# Mutating a nanobody against a DUF4397 domain-containing protein

The target was a DUF4397 domain-containing protein from Eubacteriales.

Target sequence: MLLPGNVFPITTARVRFYNAAVREPVQIYVNDRLVVSNLDFLNFTRFYNVAPGRYRITVYRSSNLRTPLVDTWMNFLQNNSYTVTLAGSGSNFWLESMAF

Starting nanobody, numbered sequentially along the chain: QVQLVESGGGLVQPGGSLRLSCAASGFTFSSALMTWVRQAPGKGPEWIADILGSGRTYRDDSTKGRFTISRDNAKNTLYLQMTSLKPEDTALYYCTAWNLRKSPSSPKSHYRGPGTQVTVSS

Backbone model:
């Protein structure tokens, strides 16, 4: 298949990212590939179509690409749409998925 | 006790307009991420638009120019202005709210209203 991750709706999930916590741009890697190069505070990405499954999600501050803010695994089920929110309080940050 | 209550739905002719409202109580509305979602029978949920506490909006490209999300933080009310309605806009429309948590161990603060039906039919 030459089309990246979005031509079979019955076998896809939709995922977008939201920066709710970090007051500078962040970069988001999915399975070690850069997917989001500049996500500012209080901004959303578009929805990405992805195959259902498990994904490693790694978030960095744009100012520090050596130490991740979050490095975790997330599972996206077919026929669901997700907002994956970068959240944080104090010195801790995490990702929170919300399906709709 | 959190409540989200949608209103303003009904039967409307193609080309018509409706203004939906979502009255909120029981949480800090002014800081919440508010969202409109619709769901037609037999279909999955479809995101329409978001609005941040600051008033910044994001909307789905397929409804661009026809639907406008807004909020009135003084009245704790979210709005969806719909124009040029089409039969394919027929769905249950509901709002959601997401509030910031202090830690990952806190209960999630994601709430959904029961919705208001919009039916576009000649």

All structures and binding effects described here were computed, and none was measured.

## Design 1: R56Q

R56Q, in CDR2, underperformed the starting parent in silico. The binder's Arg56 had hydrogen-bonded to Asn43 in a target loop, and with glutamine there the nanobody could not be placed reliably. Glutamine can also form hydrogen bonds, so the missing ingredient may have been arginine's reach or charge.

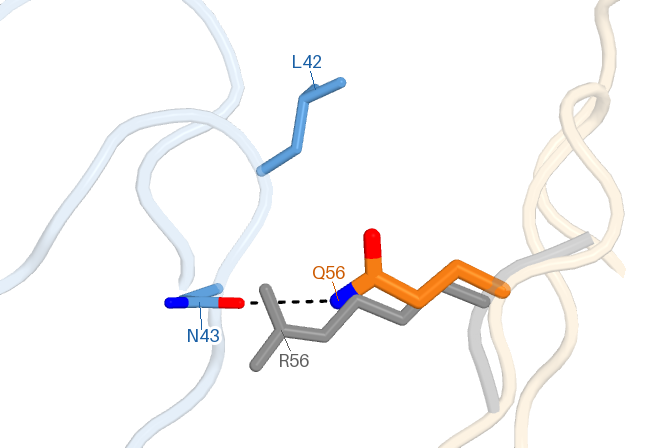
R56Q near target Leu42 and Asn43, with the old side chain in gray, the new one in orange and target residues in blue. Throughout, dashed lines are the polar contacts of just the one model drawn; the text follows the consensus of the predictions, so the two can differ.

## Design 2: Y58I+S103R

Combining Y58I in CDR2 with S103R in CDR3 gave a design that underperformed the parent. The binder's Tyr58 had hydrogen-bonded to target Asn43 and rested against Phe44, while its Ser103 only grazed target Trp94. No dependable complex emerged for the mutant. A branched isoleucine may have been a poor substitute for a flat ring beside Phe44, although the bulky new arginine could also have contributed.

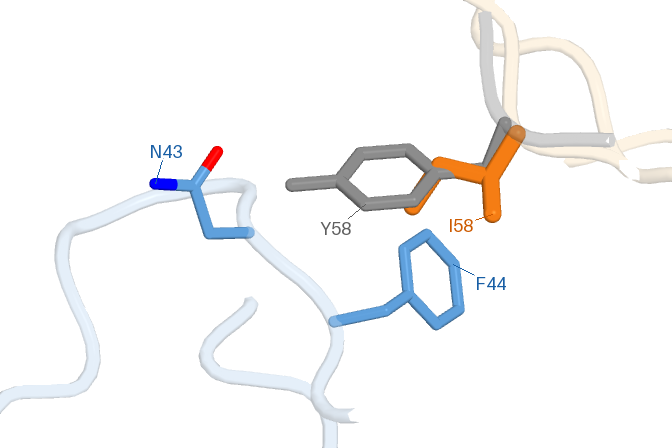
Y58I beside target Asn43 and Phe44.

## Design 3: W98D

With W98D in CDR3, the nanobody underperformed in silico. Its Trp98 had lain across Thr85, Glu96 and Met98 on the target's strands, and the mutant's binding mode was uncertain. Aspartate removed a broad packing surface and would have put a negative charge near Glu96, either of which could explain the loss.

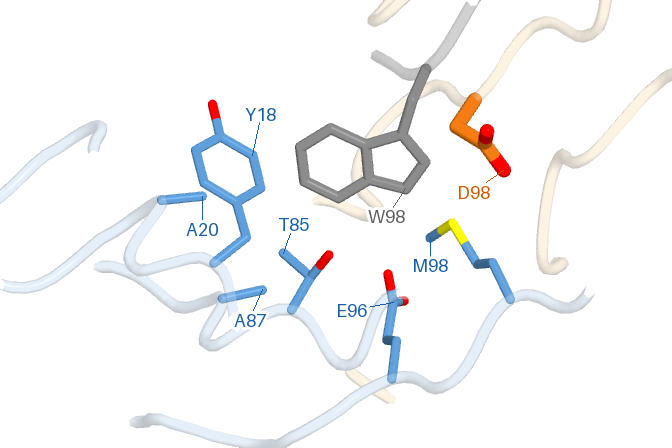
W98D among target residues including Thr85, Glu96 and Met98.

## Design 4: W98L+K102R

The parent outperformed the CDR3 double mutant W98L+K102R, for which no trustworthy placement was found. The binder's Lys102 had made only glancing contact with target Ser89 and Trp94, and arginine preserved its charge. That made the smaller side chain at 98 the likelier cause, since leucine could cover less of the target's strands, but the pair did not separate the two effects.

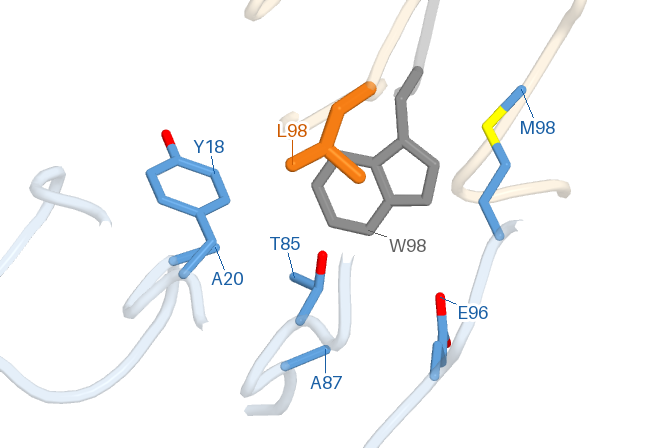
W98L with nearby target residues including Tyr18, Thr85, Glu96 and Met98.

## Design 5: Y58R

Y58R underperformed the parent by a wide margin. It removed the tyrosine that had engaged target Asn43 and Phe44, and the prediction did not settle on a convincing complex. A flexible, charged chain probably could not reproduce the ring's fit against Phe44. Repulsion from the target's nearby Arg16 was another possibility.

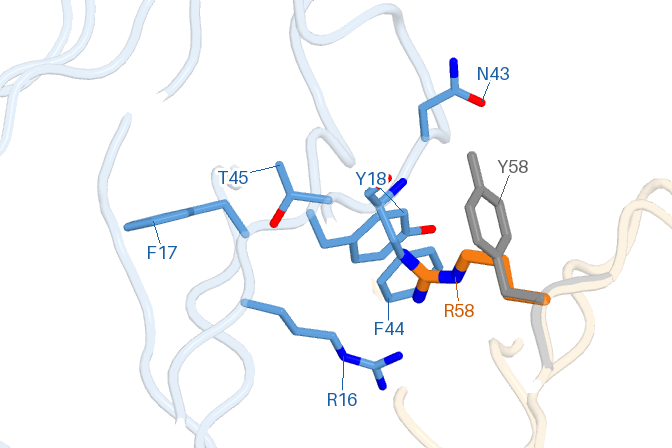
Y58R laid onto the parent's pose, near target Arg16, Tyr18, Asn43 and Phe44.

## Design 6: W98Y+P104R

W98Y+P104R outperformed the starting design in silico and became the new parent. The binder's Tyr98 kept the contacts with target Thr85 and Met98, and it formed a hydrogen bond to Glu96 where tryptophan had only lain alongside. Its Arg104 sat against target Trp94, as proline had.

Tyrosine seemed well suited to this mixed patch, offering a ring to the methionine and a hydroxyl to the carboxylate. With both mutations arriving together, however, this comparison alone could credit neither.

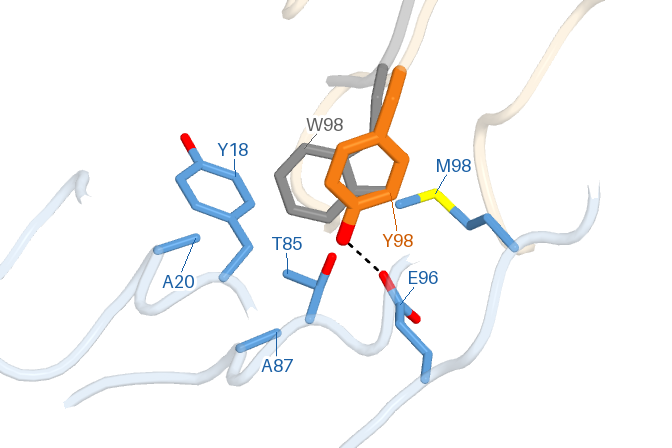
W98Y and the surrounding target residues, including Thr85, Glu96 and Met98.

## Design 7: Y98L+R104P

Y98L+R104P heavily underperformed the new parent. The binder's Leu98 scarcely reached target Thr85 and Met98, and the hydrogen bond to Glu96 was gone. The restored Pro104 still met target Trp94, and a contact gained between binder Asp50 and target Phe44 did not compensate. The contacts therefore pointed to position 98, where leucine appeared too short and had no polar group.

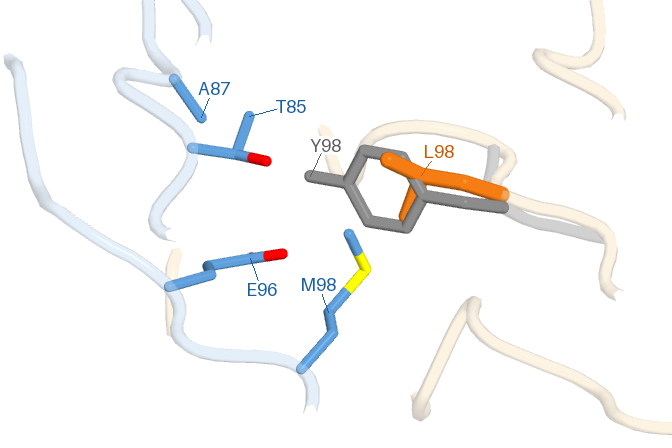
Y98L facing target Thr85, Ala87, Glu96 and Met98.

## Design 8: Y98F

The single mutation Y98F underperformed sharply in silico. Phenylalanine kept the ring and removed only the hydroxyl that had bonded to target Glu96, yet the nanobody could no longer be positioned with confidence. This suggested that the hydroxyl mattered for a ring of this size, perhaps by giving the neighboring carboxylate a polar partner.

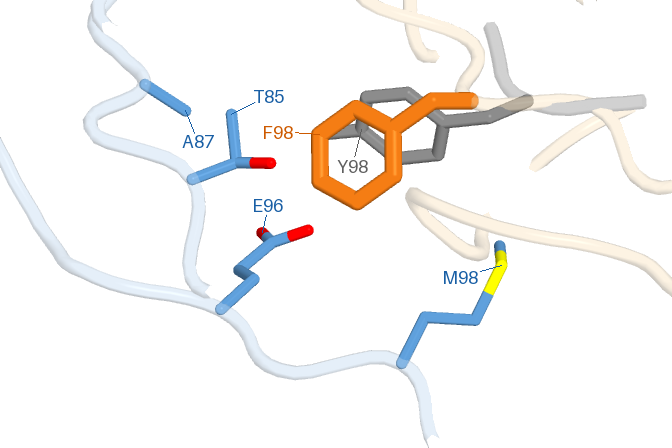
Y98F next to target Thr85, Ala87, Glu96 and Met98.

## Design 9: L52F

The parent far outperformed L52F, a CDR2 mutant. The binder's Leu52 had nestled against target Tyr18 and Leu42, whereas Phe52 contacted Phe44 instead. Both side chains are hydrophobic, so shape was the likely problem: the larger, more rigid ring apparently could not occupy leucine's place, and its new contact did not make up for the old ones.

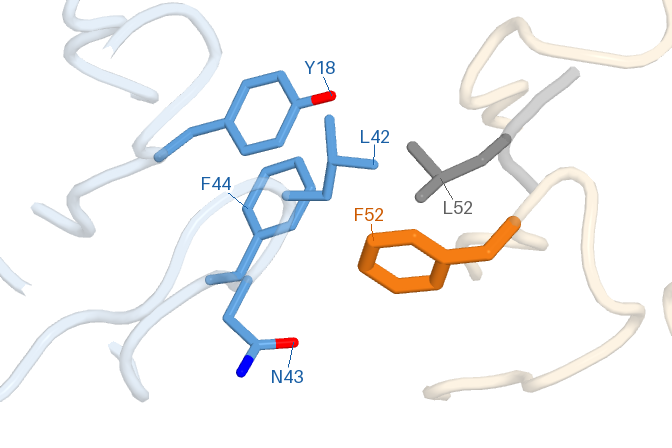
L52F near target Tyr18, Leu42, Asn43 and Phe44.

## Design 10: R104P

Tested alone, the reversion R104P roughly matched the parent in silico, and Arg104 was retained. Both residues lay against target Trp94, so this contact did not seem to need a charge.

This design also differed from the start only by W98Y. It thus indicated that tyrosine had supplied the gain in design 6, and that Y98L had driven the loss in design 7.

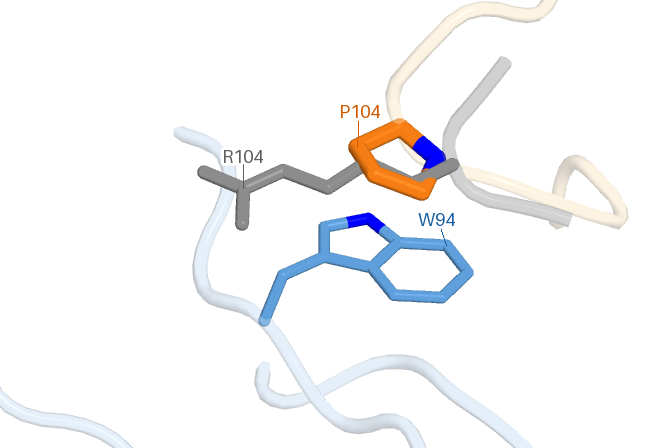
R104P alongside target Trp94.

## Design 11: Y98M+H110N

Y98M+H110N, both in CDR3, underperformed the parent. The new methionine touched target Tyr18, Thr85 and Met98 but made no hydrogen bond to Glu96. The binder's Asn110 kept the contact that histidine had made with target Met98. Losing the bond to Glu96 was a plausible cause, perhaps cushioned by methionine's flexible packing, though a cost from H110N could not be excluded.

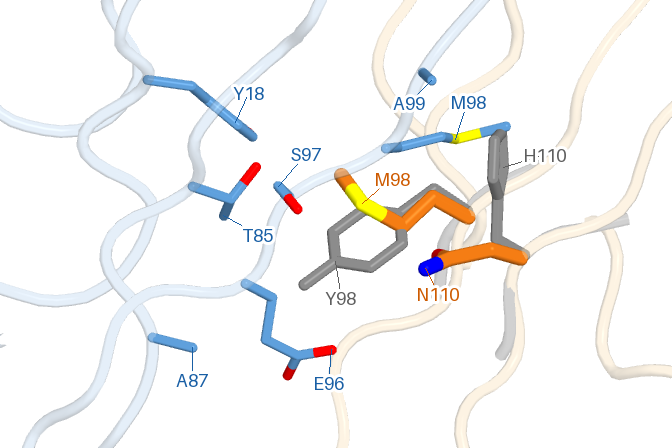
Y98M+H110N with target residues including Tyr18, Thr85, Glu96 and Met98.

## Design 12: Y58F

Y58F outperformed the parent in silico and was carried forward with W98Y+P104R. The binder's Phe58 lay against target Asn43 and Phe44, giving up tyrosine's hydrogen bond to Asn43. Its Arg56 also lost a bond to Asn43, and in this model was bonded to the backbone of target Leu42.

The ring, then, appeared to be the useful part of residue 58, although the contacts did not fully explain why shedding hydrogen bonds helped. The same tyrosine-to-phenylalanine swap had been very costly at 98, so the value of a hydroxyl depended on its surroundings.

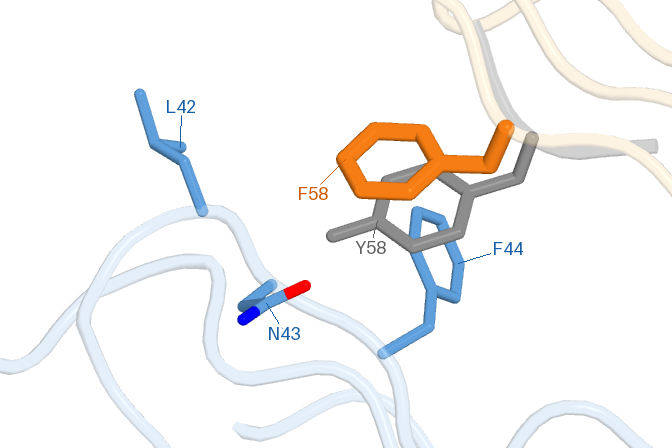
Y58F beside target Leu42, Asn43 and Phe44.

## Design 13: R56H+R104G

Against this updated parent, R56H+R104G underperformed badly, and its placement on the target was unreliable. Histidine, shorter and mostly neutral, may have been unable to reach the backbone of target Leu42 as Arg56 had. Glycine at 104 left no side chain for target Trp94 and probably loosened CDR3, which proline would not have done. Either mutation could have been responsible.

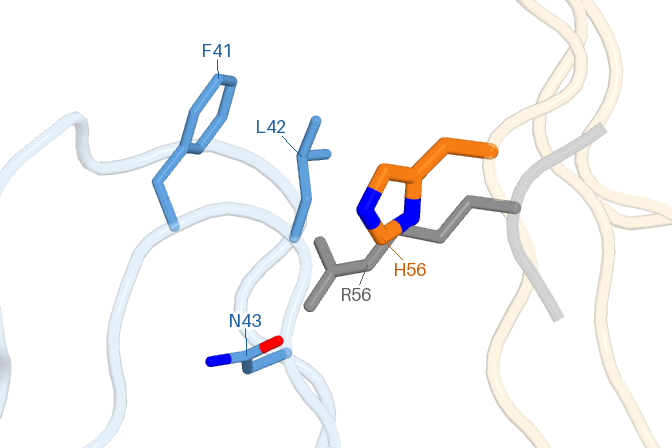
R56H near target Phe41, Leu42 and Asn43.

## Design 14: L52W

L52W greatly underperformed in silico and yielded no credible complex. In this parent, Leu52 only brushed target Tyr18 and Leu42, but light contact did not necessarily mean spare room. Together with L52F, the result suggested a site too confined for a large aromatic side chain.

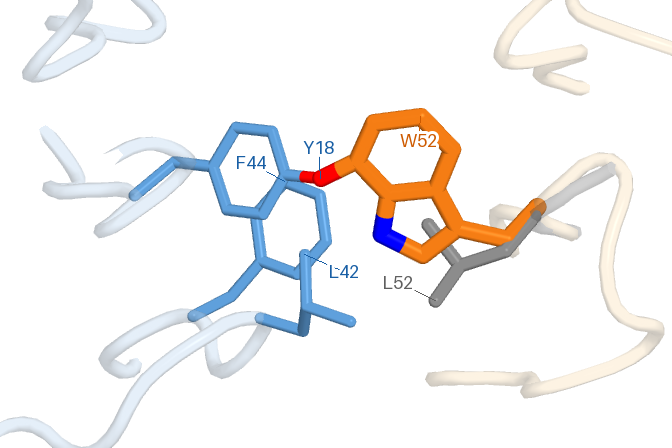
L52W among target Tyr18, Leu42 and Phe44.

## Design 15: Y98W

Restoring the original residue with Y98W produced a design that underperformed the parent. The binder's Trp98 covered target Thr85, Glu96 and Met98 and extended to Thr83, but it did not hydrogen-bond to Glu96. The bond from binder Lys108 to the backbone of target Ser97 also disappeared. Broader packing apparently made up only part of the loss of these polar contacts.

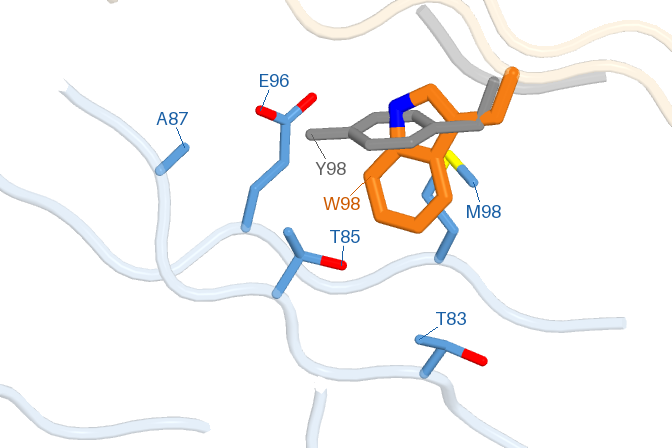
Y98W facing target Thr83, Thr85, Ala87, Glu96 and Met98.

## Design 16: R101Y+S103I

The CDR3 pair R101Y+S103I underperformed by a large margin, with no well-defined binding mode. The binder's Arg101 had formed a salt bridge with target Glu96, which neutral tyrosine could not replace. Its Ser103 had only skimmed target Trp94. The lost charge pair was the more obvious explanation, though isoleucine might also have crowded the loop.

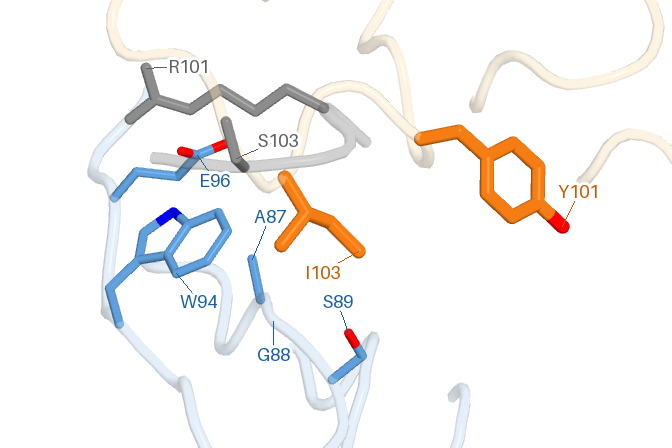
R101Y+S103I laid onto the parent's pose, near target Ser89, Trp94 and Glu96.

## Design 17: R101N

On its own, R101N strongly underperformed the parent in silico. Asparagine is polar but short and uncharged, so it could not keep the salt bridge to target Glu96, and the modelled complex was again uncertain. This single mutation supported the inference that arginine's charge and length mattered at 101.

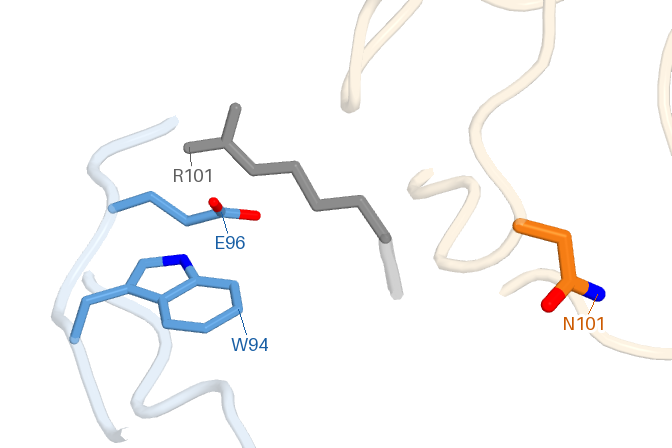
R101N overlaid on the parent's pose, with target Trp94 and Glu96.

## Design 18: F58L+L100Q

F58L+L100Q underperformed severely, and the nanobody shifted on the target. Its Leu58 contacted target Phe44 and Arg46 in place of Asn43 and Phe44. In CDR3, Gln100 met target Leu42, whereas Leu100 had rested on Ala20.

In the shifted pose, binder Leu52 gained contacts with target Leu42 and Phe44, and binder Arg56 traded its bond to the Leu42 backbone for one to Asn43. Meanwhile, binder Tyr98 lost its contact with target Thr85 and its hydrogen bond to Glu96. That indirect damage may explain the drop, but it could not be assigned to either mutation.

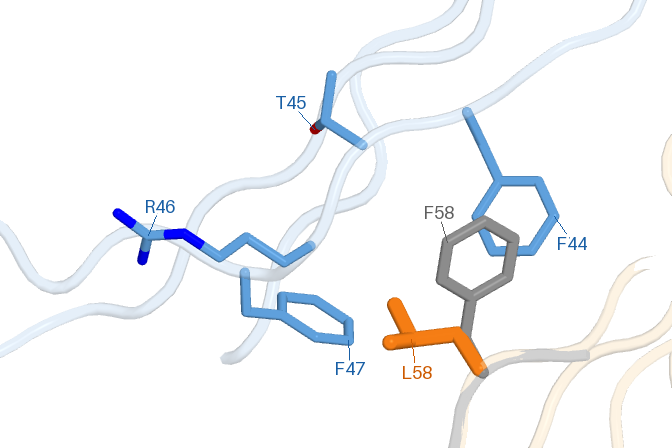
F58L with the parent laid onto the new pose, near target Phe44, Thr45, Arg46 and Phe47.

## The final design: Y58F+W98Y+P104R

Design 12 was the best overall. It far outperformed the starting nanobody in silico, although its interface was predicted with only moderate confidence.

Final sequence: QVQLVESGGGLVQPGGSLRLSCAASGFTFSSALMTWVRQAPGKGPEWIADILGSGRTFRDDSTKGRFTISRDNAKNTLYLQMTSLKPEDTALYYCTAYNLRKSRSSPKSHYRGPGTQVTVSS

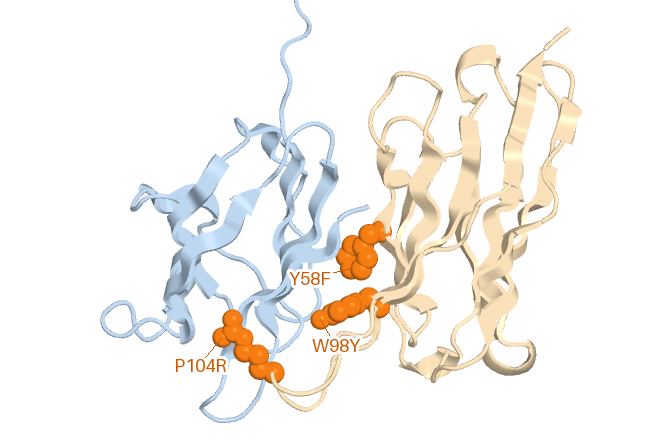
The whole final complex, with the target in pale blue, the binder in pale orange and the side chains from Y58F+W98Y+P104R as orange spheres.

## What this target wants from a binder

On the target's strands, the predictions favored giving Glu96 two partners from CDR3: a tyrosine at 98, which hydrogen-bonded to it while covering Thr85 and Met98, and an arginine at 101 for the salt bridge. Binder position 104, against target Trp94, accepted arginine and proline about equally.

At the target loop from Leu42 to Phe44, they favored an aromatic ring at binder position 58, with phenylalanine ahead of tyrosine, along with arginine at 56 and the modestly sized leucine at 52.

Other modelled contacts were never tested by mutation. These included binder Leu33 against target Tyr18 and Phe44, the salt bridge from binder Asp50 to target Arg16, and framework residues Val37, Pro45 and Trp47 around target Phe100.

The changes to avoid, as far as predicted binding went, were replacing Tyr98 (even with another aromatic), removing the arginine at 56 or 101, losing the ring at 58, and putting a bulky aromatic at 52.